# Mutating a minibinder against serine--tRNA ligase

Target, serine--tRNA ligase from Spirochaetota (possibly a single domain): MTFSEKIKNIVNTGLDTSKDILAKAGEKAQQWGEMGVLKVEIVQLRSQAEKMTARLGAEVYEVLVEKGQKTVSRETPAVREILEKISELEKSVQEKEAQFRKLGGKEEDLNKA

Starting minibinder, 74 residues: SDDLSFGEKARIVKRALRDFKRIIDELKAAKEAGASEDSLIKILISALKSFNKTSLKAVFGFNDDEIEELRASQ

Predicted structure:
């Protein structure tokens, strides 16, 4: 539909065309609002997971280097606790990423500044 | 346009919806007062020139060429 045809259609059909425009635009605004909330939540959860992963590295370094132990395992108490938290965060991220994708969101949208 | 957050896009479109409702009321009143089709087209085009690019694309489905045509029209 050309620009002139779109303009004439609005003028000639009035409220009927306007109802469709308003409904579609309202749905898009709602969808973008929901995507905005999900993006904030995903970014925050990813940041928390990154911080816990850094903490895991610090804990492993302490066990192997500062305490001089030969090995570390998932049964080491501090390591186990951190791994459980990371697992919970990653699950939450995956669930919200799935919701974001259902709304048409892409990974590129999450990596914007 | 791609620099806008989803929240900014949502707010821009909501404002455009309010403005469009007002424009439709103006067109209805002018039509009831006997305005010609040409007069109604001029009213609509003039009002749409105040809309930003995000709103023109999201609300009306205009592409870049159509937006340029709108902004160049009398």

The site is helical and largely nonpolar. Binder helix 1 follows target S18, L22, A25, A29 and W32, with helix 3 alongside. Helix 2 covers target I7, I10 and V11, while helix 4 and the preceding loop meet target F3 and K6.

All structures and effects here come from computed assessments of the interface, not from measurement. Each design is compared with its parent, the best design up to that point. Residues belong to the binder unless labelled as the target's.

## Design 1

D2L, K9N and L40F are introduced together. D2 has no stable partner, K9 lies against target W32, and L40 touches target V11.

The predicted effect is strongly negative. The model cannot place this binder reliably, so contacts offer no explanation. Asparagine may be too short to cover the tryptophan, or phenylalanine may crowd helix 2.

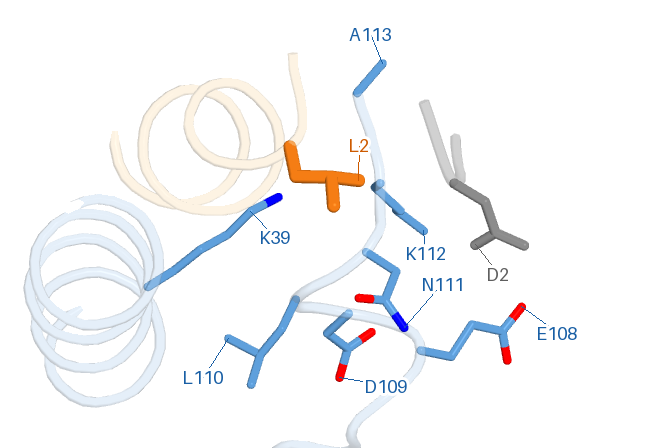
D2L laid onto the parent's pose near target K39 and E108 to A113, with the old side chain gray, the new one orange and target residues blue. The close-ups each come from a single predicted structure, whose polar contacts are dashed; some don't hold up in repeat predictions, and the text doesn't count them.

## Design 2

The mutations are A10M, F20V, L40I and L70M. A10 faces target A29 and W32, and F20 spans target I10, S18, I21 and L22. L40 and L70 touch target V11 and F3, respectively.

This set is expected to reduce affinity sharply, and no dependable pose emerges. Valine may underfill the space at 20 while methionine overfills that at 10, but neither is isolated.

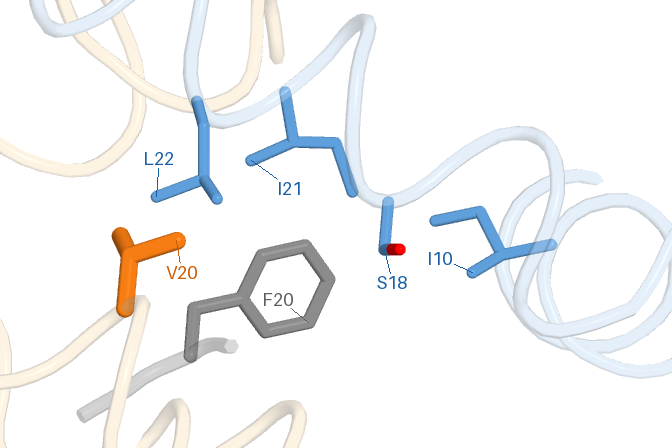
F20V beside target I10, S18, I21 and L22.

## Design 3

F20W enlarges the ring lying between target I10 and L22. K28R changes a lysine that grazes target L15, and E66L replaces a glutamate that touches target F3 and forms a salt bridge with target K6.

Predicted binding is about the same, so the parent stays. W20 keeps target I10 and L22 but loses target S18 and I21, and L66 retains only target F3. R28 hydrogen bonds to the backbone of target L15. Gains may offset losses, and another aromatic at 20 appears tolerable in this company.

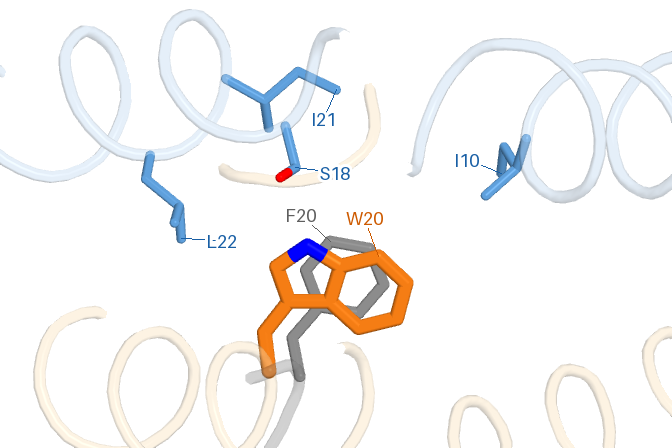
F20W with target I10, S18, I21 and L22.

## Design 4

This design combines F6Y, K9E and L70F. F6 sits among target W32, M35, G36, K39, F100 and D109. K9 also touches target W32, and L70 meets target F3.

The combination is predicted to weaken binding. Its pose is too uncertain to read. One possibility is that the tyrosine hydroxyl is costly to bury where the plain ring fits.

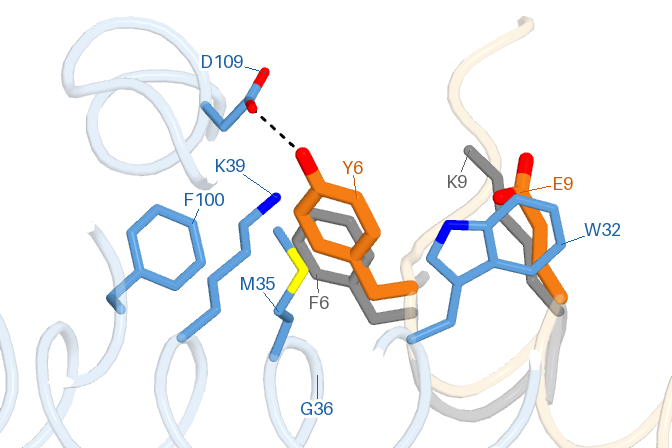
F6Y and K9E near target W32, M35, F100 and D109.

## Design 5

A10I, F20K, L48M and E66R come together. A10 contacts target A29 and W32, F20 covers the patch around target I21, L48 skims target I7, and E66 pairs with target K6.

By the model, this design is far less likely to bind, and it finds no reliable placement. Plausible costs include a charged K20 on a nonpolar patch and repulsion between R66 and target K6.

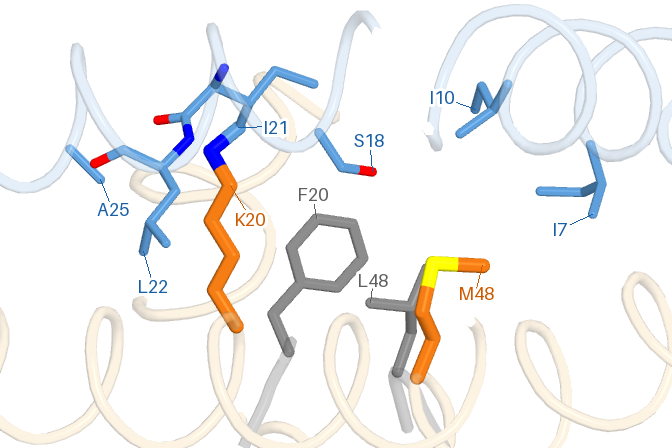
F20K and L48M with target I7, I10, I21 and L22.

## Design 6

L17I is the only mutation. L17, in helix 1, rests against target L22 and A25.

The predicted effect is large and positive, and this design becomes the parent. I17 touches the same residues, while E37 gains a hydrogen bond to target N12. The local contacts do not explain the gain. Isoleucine branches closer to the backbone and may fit this surface more snugly.

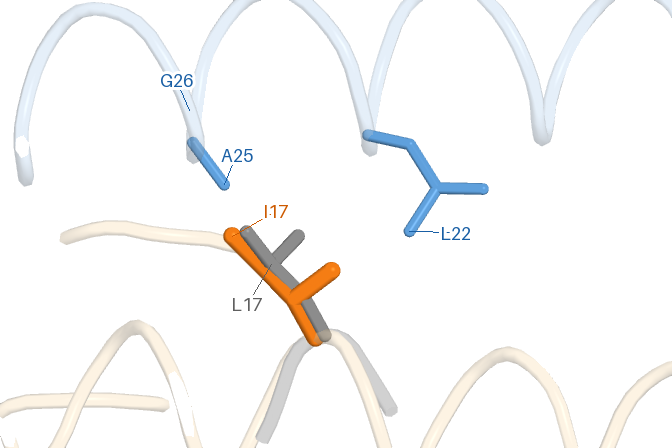
L17I facing target L22, A25 and G26.

## Design 7

The mutations are K21L, K31G and E37S. K21 lies on target L22, K31 brushes target V11 and N12, and E37 hydrogen bonds to target N12.

Affinity is expected to fall. L21 still meets target L22, but G31 has no steady contact and S37 loses the hydrogen bond. That loss could contribute, as could glycine's tendency to loosen a helix.

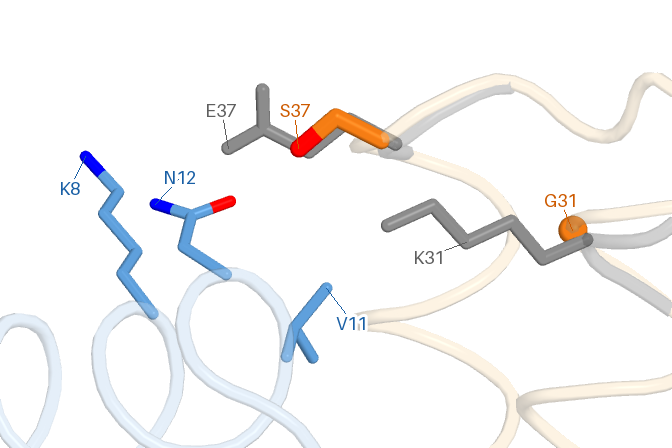
E37S and K31G near target K8, V11 and N12.

## Design 8

F20N alone replaces the ring that spans target I10, S18, I21 and L22.

It is predicted to weaken binding greatly. N20 reaches only target L22, and nearby K21 and I24 lose their contacts with target L22 and S18. A small polar amide probably cannot fill this mostly hydrophobic patch or keep its neighbours seated.

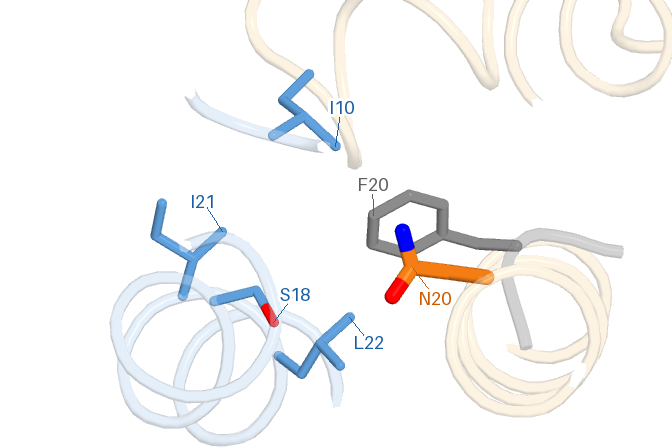
F20N against target I10, S18, I21 and L22.

## Design 9

F6L, I24F, E37R and L40F are combined. F6 occupies the pocket around target W32 and F100. I24, E37 and L40 contact target S18, N12 and V11, respectively.

The model makes binding much less likely and gives no trustworthy pose. Too little bulk at 6, or too much at 24 and 40, may spoil the fit. L40F also appears in design 1, again with other mutations.

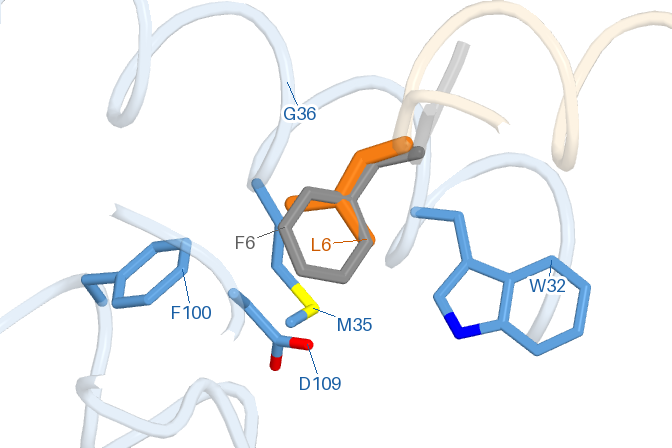
F6L among target W32, M35, G36, F100 and D109.

## Design 10

This design carries F6D, E37S and F62M. F6 touches target W32, M35, G36, F100 and D109, E37 bonds to target N12, and loop residue F62 lies against target F3 and K6.

A large drop in affinity is predicted. D6 keeps only target W32 and M35, S37 loses the hydrogen bond, and M62 keeps only target F3. Aspartate seems poorly suited to a largely nonpolar pocket, though every mutated position gives something up.

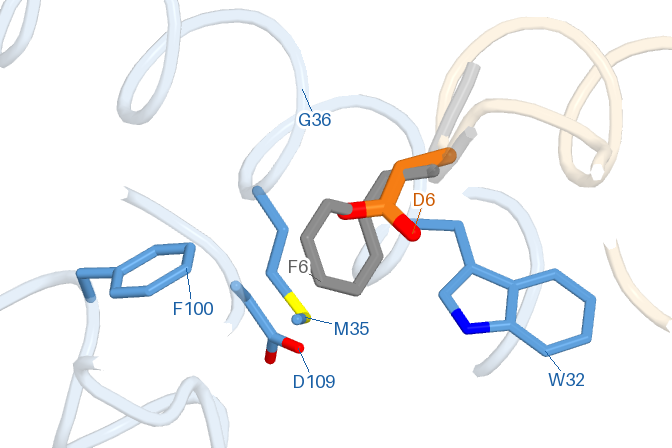
F6D with target W32, M35, G36, F100 and D109.

## Design 11

I41S changes a helix 2 residue that contacts target I7 and K8.

The predicted effect is neutral, and the parent is kept. S41 only skims the target, while I45 picks up target I7. This neighbour, a helical turn away, may compensate for the lost bulk.

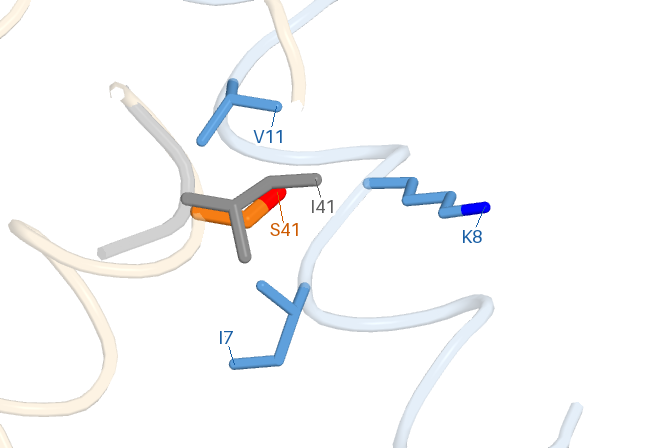
I41S beside target I7, K8 and V11.

## Design 12

The mutations are A10S, K14R, N52H and E66D. In the parent, A10 touches target W32, K14 touches target A29, and N52 has no steady contact. E66 meets target F3 and forms a salt bridge with target K6.

The set is expected to enhance affinity and is carried forward. S10 hydrogen bonds to the backbone of target A29, and R14 bonds to target Q30. D66 keeps the salt bridge and now also lies against target K6. H52 remains uninvolved, and E37 loses its bond to target N12. The new helix 1 hydrogen bonds are a plausible source of the gain, but no mutation is isolated.

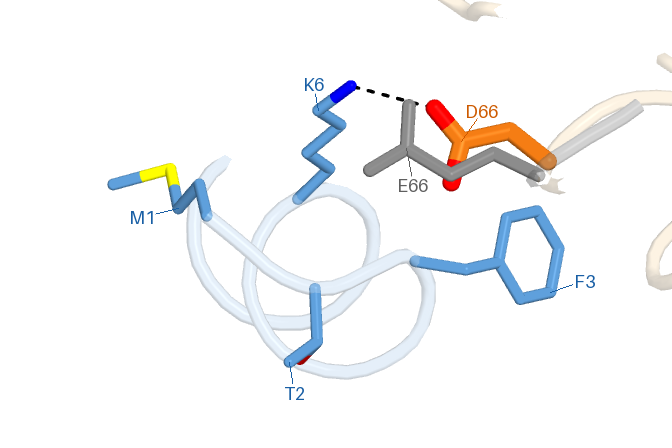
E66D near target M1, T2, F3 and K6.

## Design 13

A58V enlarges a helix 3 residue that touches target W32.

Computed binding is essentially unchanged, so the mutation is set aside. V58 additionally reaches target A25 and K28, which suggests that this extra coverage is worth little by itself.

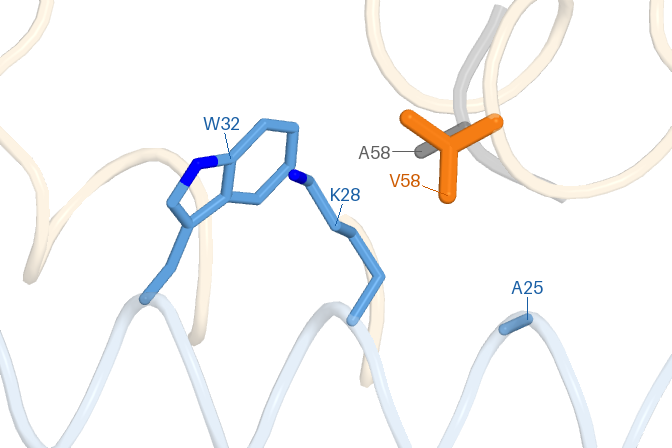
A58V with target A25, K28 and W32.

## Design 14

A58V is now joined by A47G and V59M. A47 has no stable target partner, A58 touches target W32, and V59 touches target A25.

The trio is predicted to strengthen binding and becomes the parent. V58 contacts target K28 and W32, and M59 extends to target I21 while keeping target A25. G47 makes no steady contact, and F20 loses target I10. Because A58V alone is neutral, the gain probably needs the longer nonpolar M59, an indirect effect of G47, or the combination.

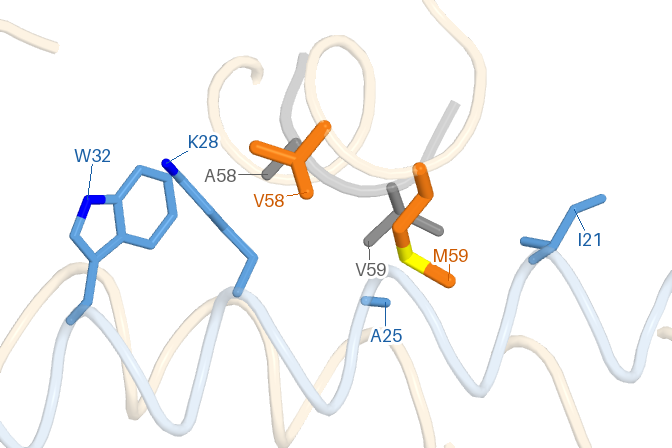
A58V and V59M facing target I21, A25, K28 and W32.

## Design 15

K31Y, V58Y and E69M are introduced. K31 has no steady contact in this parent, V58 lies on target K28 and W32, and E69 meets target F3.

The computed effect is strongly negative. Y31 gains target L15 and M69 keeps target F3, but Y58 moves to target K39 and V40. That shift suggests tyrosine is too large for the valine's place and displaces the binder.

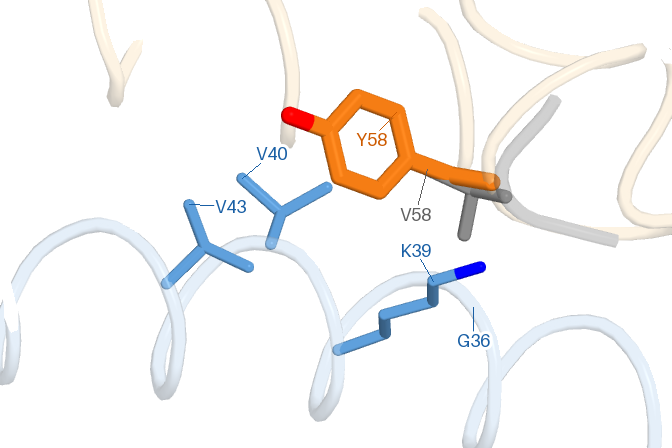
V58Y near target G36, K39, V40 and V43, with the parent laid onto the new pose.

## Design 16

F20R replaces the ring that now contacts target S18, I21 and L22.

This design is less likely to bind, by the model. R20 only grazes target L22, and K21 and I24 lose their contacts, as with F20N. Arginine has length, but its charged tip probably suits this patch less well than an aromatic face.

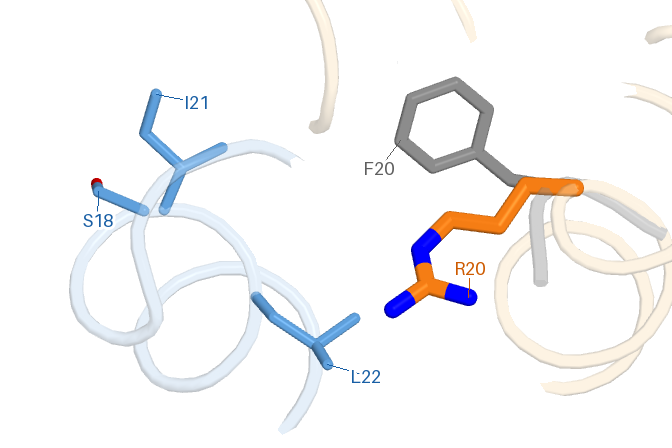
F20R beside target S18, I21 and L22.

## Design 17

The mutations are F6D, G7D and E37S. F6 fills the pocket around target W32 and F100. G7 lightly touches target W32 and G36, and E37 skims target K8, V11 and N12.

They are expected to reduce affinity. D6 keeps only target W32 and M35 and sits near the like charge of target D109. D7 hardly engages, S37 has no steady contact, and R14 loses its bond to target Q30. Lost ring contacts and repulsion are both plausible causes.

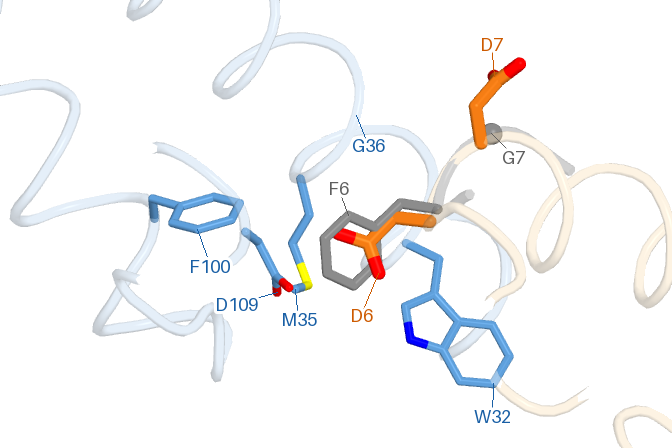
F6D and G7D near target W32, M35, F100 and D109.

## Design 18

F6D is combined with I17L and I41S. F6 sits in the pocket by target W32, I17 contacts target L22 and A25, and I41 contacts target I7 and K8.

Binding is predicted to weaken severely. D6 again covers less of the pocket, and S41 makes only glancing contact. L17 keeps its partners, but F20 loses target L22 and M59 loses target A25. Since I41S is neutral in design 11, F6D and the reversal of L17I are the likelier causes.

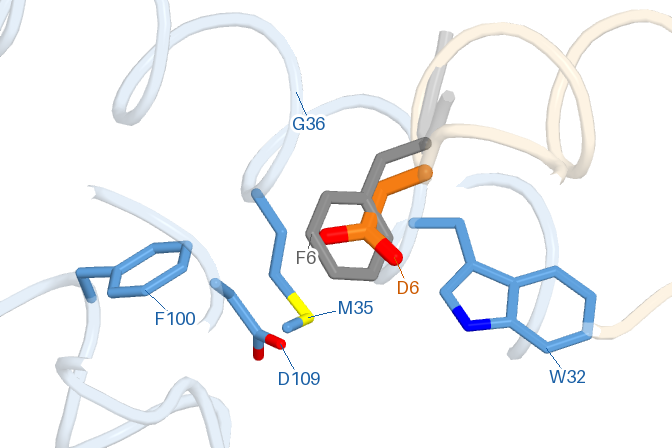
F6D among target W32, M35, G36, F100 and D109.

## Design 19

L40I alters the branching of a helix 2 side chain that touches target V11.

No appreciable change is predicted, and the parent stays. I40 keeps that contact, although L44 loses target V11 and F6 loses target G36. Either aliphatic isomer appears adequate here.

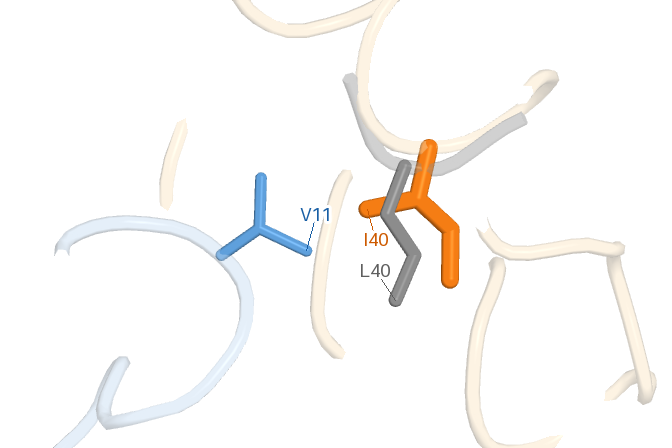
L40I next to target V11.

## The best design

Design 14 is the best overall and is predicted to bind far more strongly than the start. It carries L17I, then A10S, K14R, N52H and E66D, then A47G, A58V and V59M.

Final sequence: SDDLSFGEKSRIVRRAIRDFKRIIDELKAAKEAGASEDSLIKILISGLKSFHKTSLKVMFGFNDDDIEELRASQ

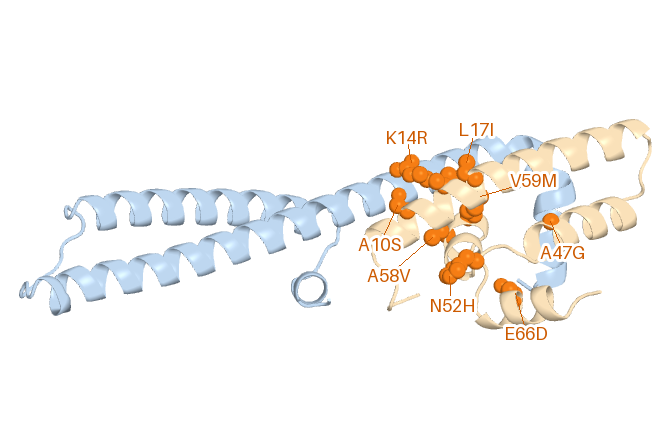
The final complex, with the target pale blue, the binder pale orange and side chains that differ from the start as orange spheres.

## What this target wants

The predictions favor an interface built around helix 1. The clearest evidence supports isoleucine over leucine at 17, against target L22 and A25, and an aromatic ring at 20, over target S18, I21 and L22. Phenylalanine at 6, by target W32 and F100, also appears preferred, though it is only ever replaced alongside other mutations.

Combined mutations support a small hydrogen bond donor at 10, arginine at 14 reaching target Q30, and valine and methionine at 58 and 59. Aliphatic residues at 40 and 44 cover target V11, F62 and L70 cover target F3, and an acid at 66 pairs with target K6. Position 41 tolerates serine.

The predictions disfavor polar or charged replacements at 20, and designs with aspartate at 6 or bulky residues at 10, 40 or 58.